# A minibinder against a bacterial SCP2 domain-containing protein

The starting design is a 93-residue minibinder whose three helices lie against a methionine-rich surface of its target, a bacterial SCP2 domain-containing protein.

Starting design: NIKVSDKAVKIFLMFFAVYKFPDEKYTPKDIEIMGKNADKVRKKMEEFFEIKEKVENEEDEKKKEKTLEKAFNKVEKESKKLVEEFLKLKRAQ

Target: MSLQILTDRITSILGTDSGLDATIKFKTDEGYVFIDSKVVPHTISNLDEDAECTFDVSVKNALKLLEGDLNPMMALMTGKLKIEGDMGVAMTIAKRFGGK

Predicted structure:
Amino acid sequence: MSLQILTDRITSILGTDSGLDATIKFKTDEGYVFIDSKVVPHTISNLDEDAECTFDVSVKNALKLLEGDLNPMMALMTGKLKIEGDMGVAMTIAKRFGGK
Amino acid sequence: NIKVSDKAVKIFLMFFAVYKFPDEKYTPKDIEIMGKNADKVRKKMEEFFEIKEKVENEEDEKKKEKTLEKAFNKVEKESKKLVEEFLKLKRAQ
Repeated sequence: MSLQILTDRITSILGTDSGLDATIKFKTDEGYVFIDSKVVPHTISNLDEDAECTFDVSVKNALKLLEGDLNPMMALMTGKLKIEGDMGVAMTIAKRFGGK
Repeated sequence: NIKVSDKAVKIFLMFFAVYKFPDEKYTPKDIEIMGKNADKVRKKMEEFFEIKEKVENEEDEKKKEKTLEKAFNKVEKESKKLVEEFLKLKRAQ
């Protein structure tokens, strides 16, 4: 249930053509959200696929980050968020989802 | 003794820079440069993690959060200095 809420929220934020041009994965305590934004319309699934950038985060904390209720720097410092992969993709995602 | 990797420092600085200086544009190379000059930030991050370990069993969640926030503010202060100095040098190019 919570994973579907996260999936729907990500879908709403990105729309069908976000311009991100990246593959992104959220690895969570309830499963995965994989996004291929290199195609239009973007594909979003709950499958565990290889991505250019992976965010390791609980569903609860991912929703807080997207809602602006959790500071991403504090999340990194407290281990609530881990990031692996391409730094350029990570910066683009941080700018889009970080609320500015 | 808790050690903070170069990767962890660079990811933190990337988020800090993008979040706190949102009107600036950054490249991955910019983050690499800041990471190379981040010894003071790294030390404050390591102090934060030492404090986090010490308060691990604190039952009062509000007290724990306040203690961590104080330690985090020191990390932010050093990070702000680093990013401001980097941006000053970048604009001079």

On binder helix 1, Phe15 sits among target Pro72, Met73, Leu76, Ile83 and Ala94, while Met14 meets target Met87, Ala90 and Met91. Binder Phe48 and Phe49 on helix 2 and Phe72 on helix 3 gather around target Met77.

Every structure and binding outcome here comes from prediction, with nothing measured. Each variant is made from the running best, and its mutations carry forward only if it takes that place. Residues belong to the binder unless marked as the target's.

## The surfaces around target Met77 and Met91

Q: What do Y26F and F49E do to the starting design?

A: They are predicted to improve binding greatly, and both carry forward. Loop position 26 still only grazes target Met91. Glu49 gives up most of the phenylalanine's contact with target Met77, while Phe48 replaces Lys52 against target Thr78. Position 49 may suit a polar residue, though neither mutation is tested alone.

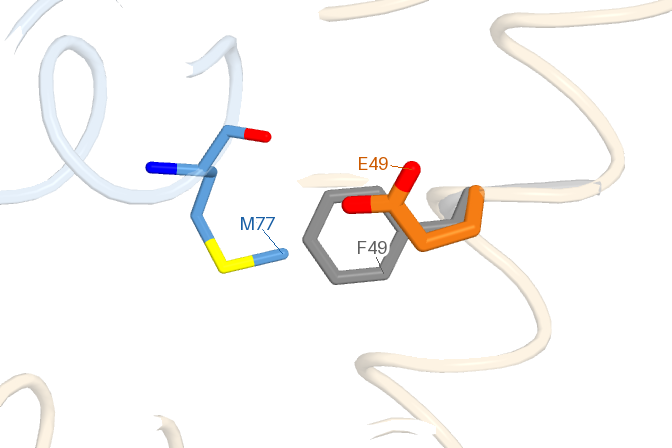
F49E beside target Met77, with the old side chain gray, the new one orange and the target's residues blue. Only one of the repeated predictions is pictured each time, with dashes for its possible hydrogen bonds; a bond that most other predictions lack is treated as absent in the text.

Q: How do M14F and Y19I fare on helix 1?

A: This pair is predicted to impair binding severely. Phe14 loses target Met87, and Ile19 keeps target Pro72 but not Met73, Gly98 or Gly99. A rigid ring may fit less well than methionine, and isoleucine probably lacks tyrosine's reach.

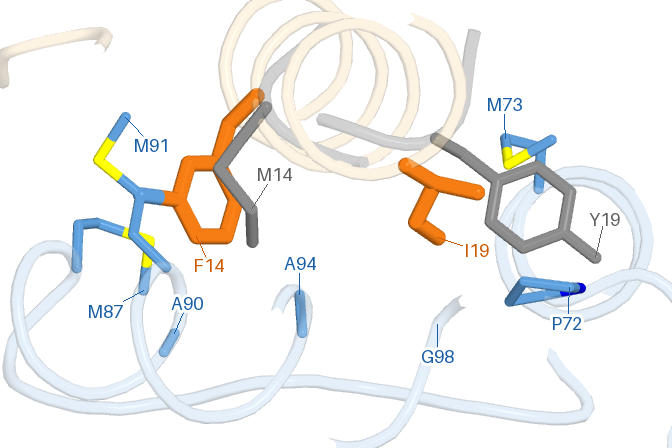
Y19I and M14F near target Pro72, Met73, Met87 and Met91.

Q: What follows from I31F and F48E on helix 2?

A: Predicted binding diminishes sharply. Phe31 adds target Met87, but Glu48 loses target Met74 and Thr78, keeping only Met77. A carboxylate is probably a poor partner for this greasy patch.

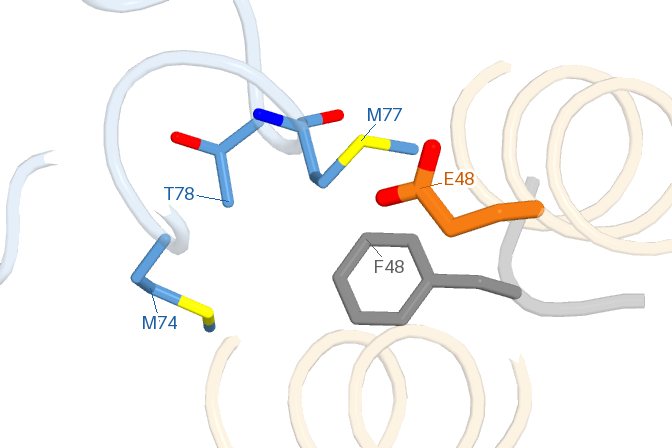
F48E beside target Met74, Met77 and Thr78.

Q: What about M14E with F48Y?

A: The variant is predicted to impair binding heavily. The old side chains cover the patches at target Met87 and Met77, but the variant cannot be placed reliably, so its contacts are unknown. The cost of burying a charge at position 14 is a plausible cause.

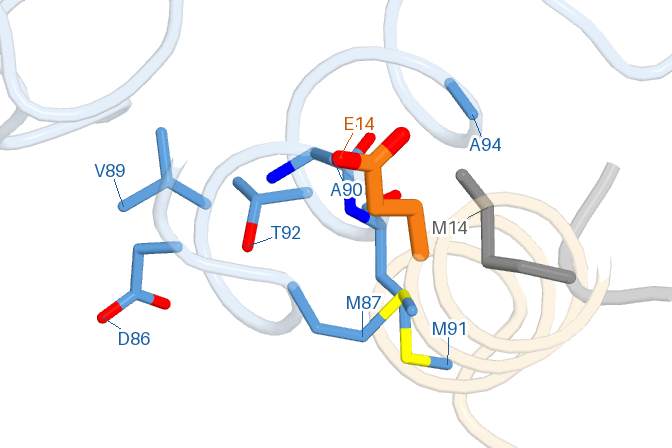
M14E, overlaid on the earlier design's pose, near target Met87, Ala90 and Met91.

## Helix 1 and its neighbours

Q: How does the binder respond to K20F and T27Y?

A: These mutations are predicted to diminish binding. Lys20 rests against target Met73, which Phe20 only brushes, and loop position 27 stays at the fringe of target Met91. Neither ring seems to find a surface to cover.

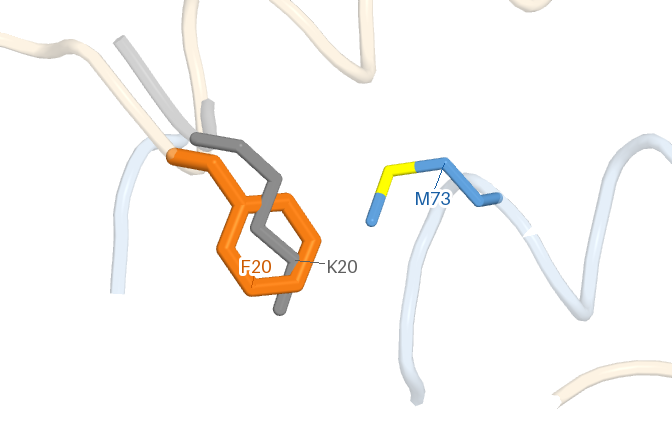
K20F beside target Met73.

Q: What happens with F15N, V18K and E49Q?

A: Together they are predicted to impair binding greatly. The binder shifts, and Asn15 touches target Met73 and Met87, leaving the rest of Phe15's pocket. Lys18 leaves target Ala94 and Lys95, while position 49 still skims target Met77. Polar groups at 15 and 18 likely undermine helix 1's hydrophobic grip.

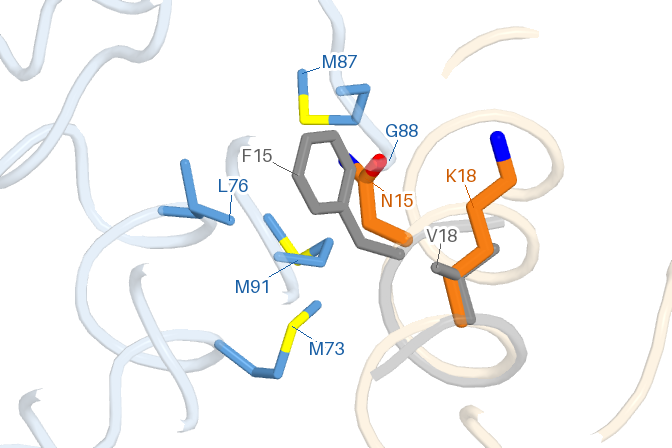
F15N and V18K near target Met73, Met87 and Met91, with the old binder overlaid on the new pose.

Q: Where do K7E, M14L and F72A lead?

A: Binding is predicted to diminish. Glu7 loses lysine's light contact with target Glu84, perhaps through charge repulsion. Leu14 keeps methionine's partners, while the small Ala72 loses target Met73. New hydrogen bonds to target Lys95 and Thr78 apparently do not compensate.

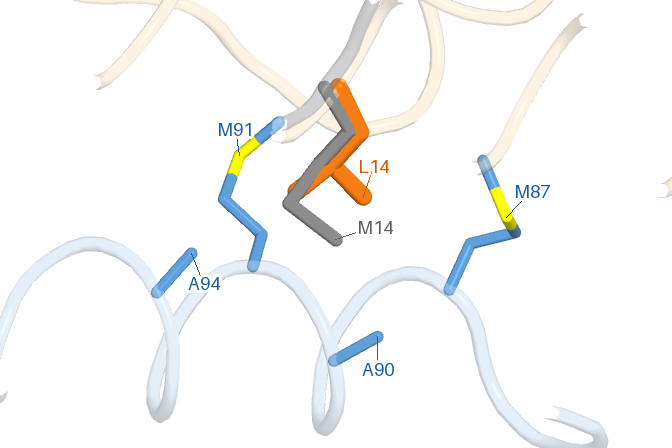
M14L among target Met87, Ala90, Met91 and Ala94.

Q: What is the effect of V18W and I31Y?

A: They are predicted to impair binding badly. Trp18 adds target Met91 to valine's contacts, but Tyr31 loses its hold there, and Ile11 separates from target Leu76 and Ile83. The added bulk may pry helix 1 from its seat.

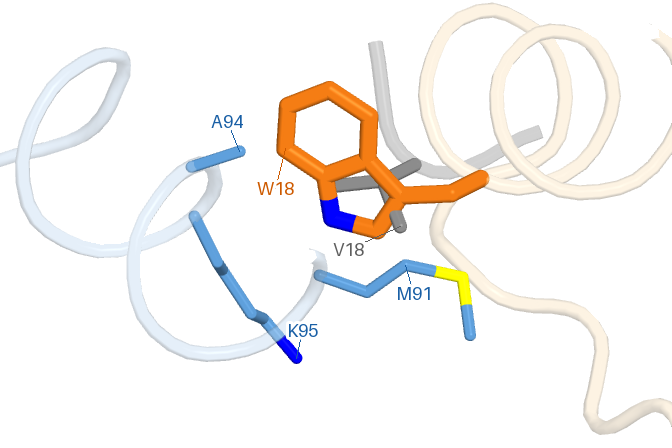
V18W beside target Met91, Ala94 and Lys95.

## Helix 3 and the loop after helix 1

Q: How do F72W, V75M and E76Y fare on helix 3?

A: The trio is predicted to diminish binding steeply. Trp72 loses target Met77 as Met75 closes on it, and Tyr76 makes no lasting contact. Tyr19 also trades target Met73 for Ala94, suggesting that larger residues here disturb nearby packing.

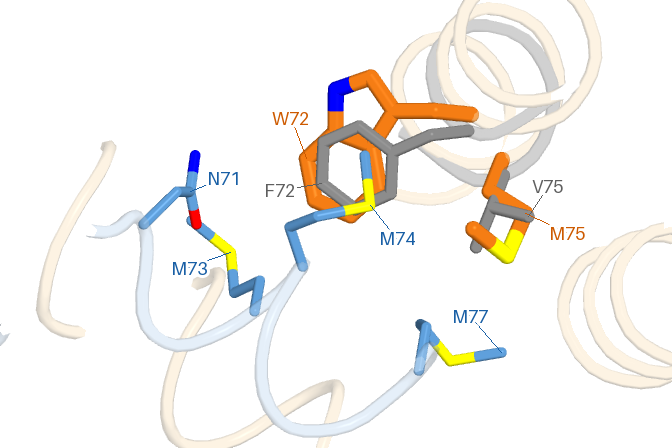
F72W and V75M near target Met73, Met74 and Met77.

Q: What comes of Y19L, P28Q and F72R?

A: They are predicted to impair binding severely. The binder takes a different pose, with Leu19 against target Ile13 and Leu66, and neither Gln28 nor Arg72 engaged. Polar replacements for methionine-facing residues probably make the original site less favorable.

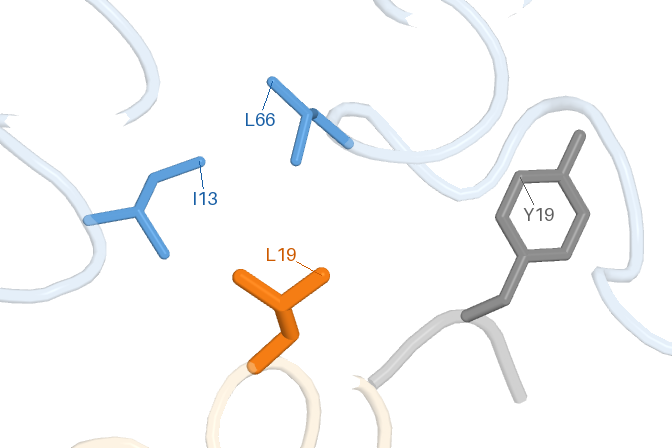
Y19L near target Ile13 and Leu66, with the old binder overlaid on the new pose.

Q: And K25D with F72L?

A: This pair is predicted to boost binding and joins the running best. Lys25 has no stable partner, whereas Asp25 forms a salt bridge with target Lys95. Leu72 loses target Met77 but keeps Met73 and Met74, and its smaller size may explain why Leu68 and Glu69 now reach target Met74. Either mutation could be responsible.

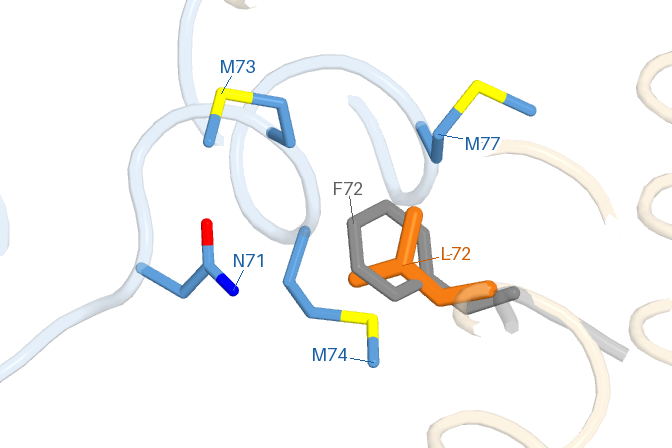
F72L near target Met73, Met74 and Met77.

## The patch at target Met87 and Met91

Q: What do M14W, E24Y and P28I do?

A: The variant is predicted to diminish binding greatly. Trp14 swaps target Ala90 for Gly88, Ile28 loses proline's contact with target Met91, and loop position 24 remains unengaged. Val18 also loses target Ala94, so tryptophan may be too bulky here.

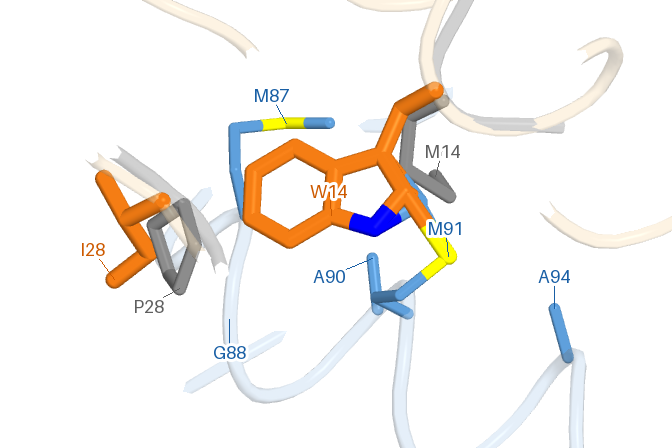
M14W and P28I near target Met87, Gly88, Ala90 and Met91.

Q: What if P28I comes with M14Y and D25Y?

A: This combination is predicted to impair binding. Tyr14 loses target Ala90, Tyr25 forfeits the salt bridge, and Ile28 meets target Gly88 instead of Met91. Every aromatic tried at position 14 misses target Ala90, hinting that a slimmer chain fits better.

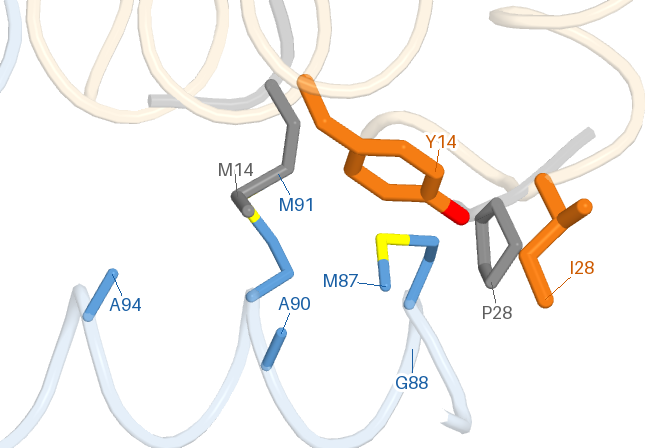
M14Y and P28I near target Met87, Gly88, Ala90 and Met91.

## The central pocket and its rim

Q: How do I11L, F15L and E76F compare with the running best?

A: They are predicted to improve binding, and all are kept. Leu11 holds target Ile83 and Met87 but releases Leu76. Leu15 stays in the pocket, gaining target Met73 while losing Leu81 and Ala94. Phe76 lies against target Met73, which glutamate only grazes. Better coverage of that methionine may explain the shared gain.

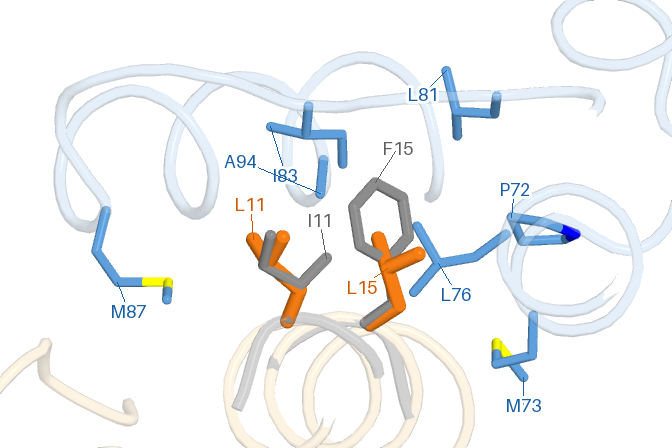
F15L and I11L among target Pro72, Met73, Leu76, Ile83 and Met87.

Q: What results from L15I and F48H?

A: Predicted binding is strongly impaired. Ile15 keeps leucine's partners, but His48 loses target Met74 and Thr78, and Leu68 and Glu69 also leave target Met74. The smaller, more polar histidine is the likelier cause, though isoleucine's branching could contribute.

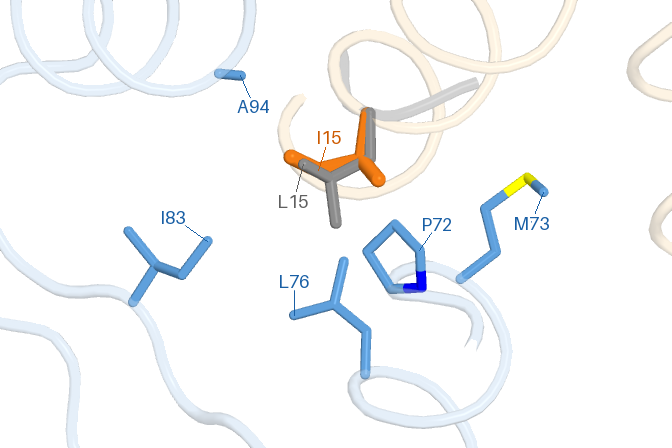
L15I among target Pro72, Met73, Leu76 and Ile83.

Q: How about K20Y and D25A?

A: They are predicted to leave binding about the same, so the running best stands. Tyr20 takes lysine's place on target Met73, while Ala25 loses the salt bridge to target Lys95. Either that bridge matters little or tyrosine offsets its loss.

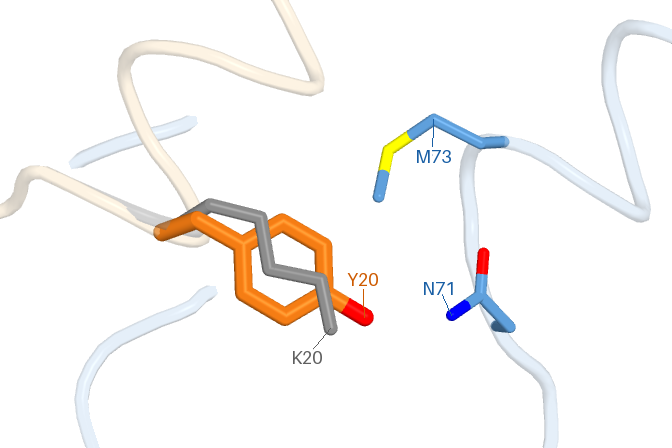
K20Y beside target Asn71 and Met73.

Q: What happens with V18W and K52V?

A: The pair is predicted to diminish binding sharply. Trp18 gains target Gly98 as Tyr19 loses it, and Lys20 leaves target Met73. On helix 2, Val52 cannot make lysine's hydrogen bond to the backbone of target Met77. Both crowding and the lost bond may count.

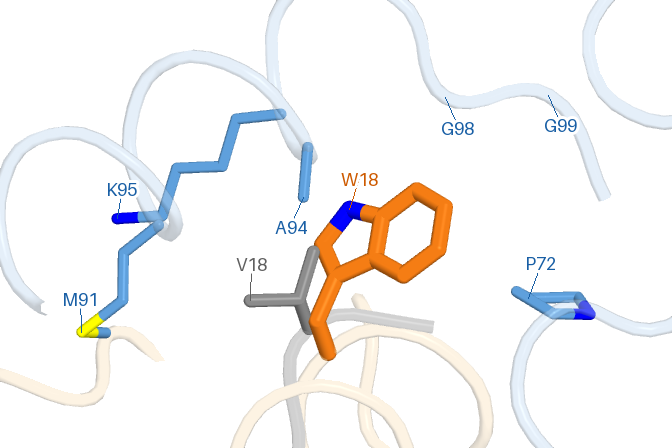
V18W near target Ala94, Lys95 and Gly98.

## The whole interface

The overall best design carries I11L, F15L, K25D, Y26F, F49E, F72L and E76F. Together these are predicted to improve binding greatly over the start, with a confidently modelled interface.

Final design: NIKVSDKAVKLFLMLFAVYKFPDEDFTPKDIEIMGKNADKVRKKMEEFEEIKEKVENEEDEKKKEKTLEKALNKVFKESKKLVEEFLKLKRAQ

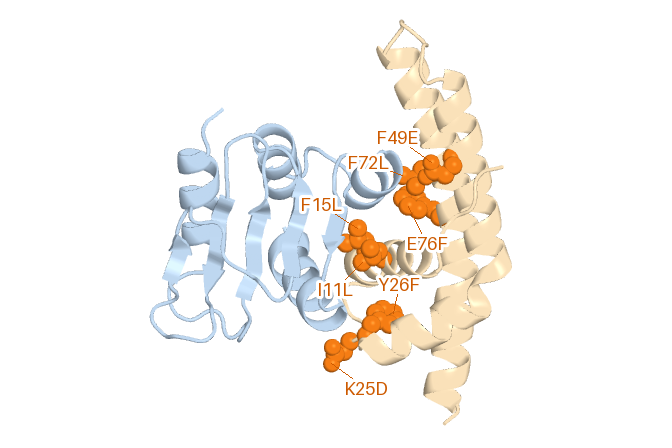
The final complex, with the target pale blue, the binder pale orange and side chains that differ from the start as orange spheres.

The predictions favor close hydrophobic packing on this target's methionines, though mutations come in groups, so each position's preference is an inference. Helix 1 carries the centre with moderately sized nonpolar residues: Leu11 and Met14 at target Met87, Leu15 at target Leu76 and Ile83, and Val18 at target Ala94. Aromatic rings suit the flanks, with Phe12, Tyr19 and Phe76 on target Met73 and Phe48 across target Met74, Met77 and Thr78. Leu72 covers target Met74, while Pro28 and Ile31 cover target Met91.

At the edges, the favored design pairs Lys7 with target Glu84 and Lys52 with the backbone of target Met77, and accepts glutamate at 49. Its bridge from Asp25 to target Lys95 may be dispensable. The predictions argue against large rings at 14 and 18, tryptophan at 72, shorter side chains at 19, and charged or more polar replacements at 14, 15, 18, 48 and 72.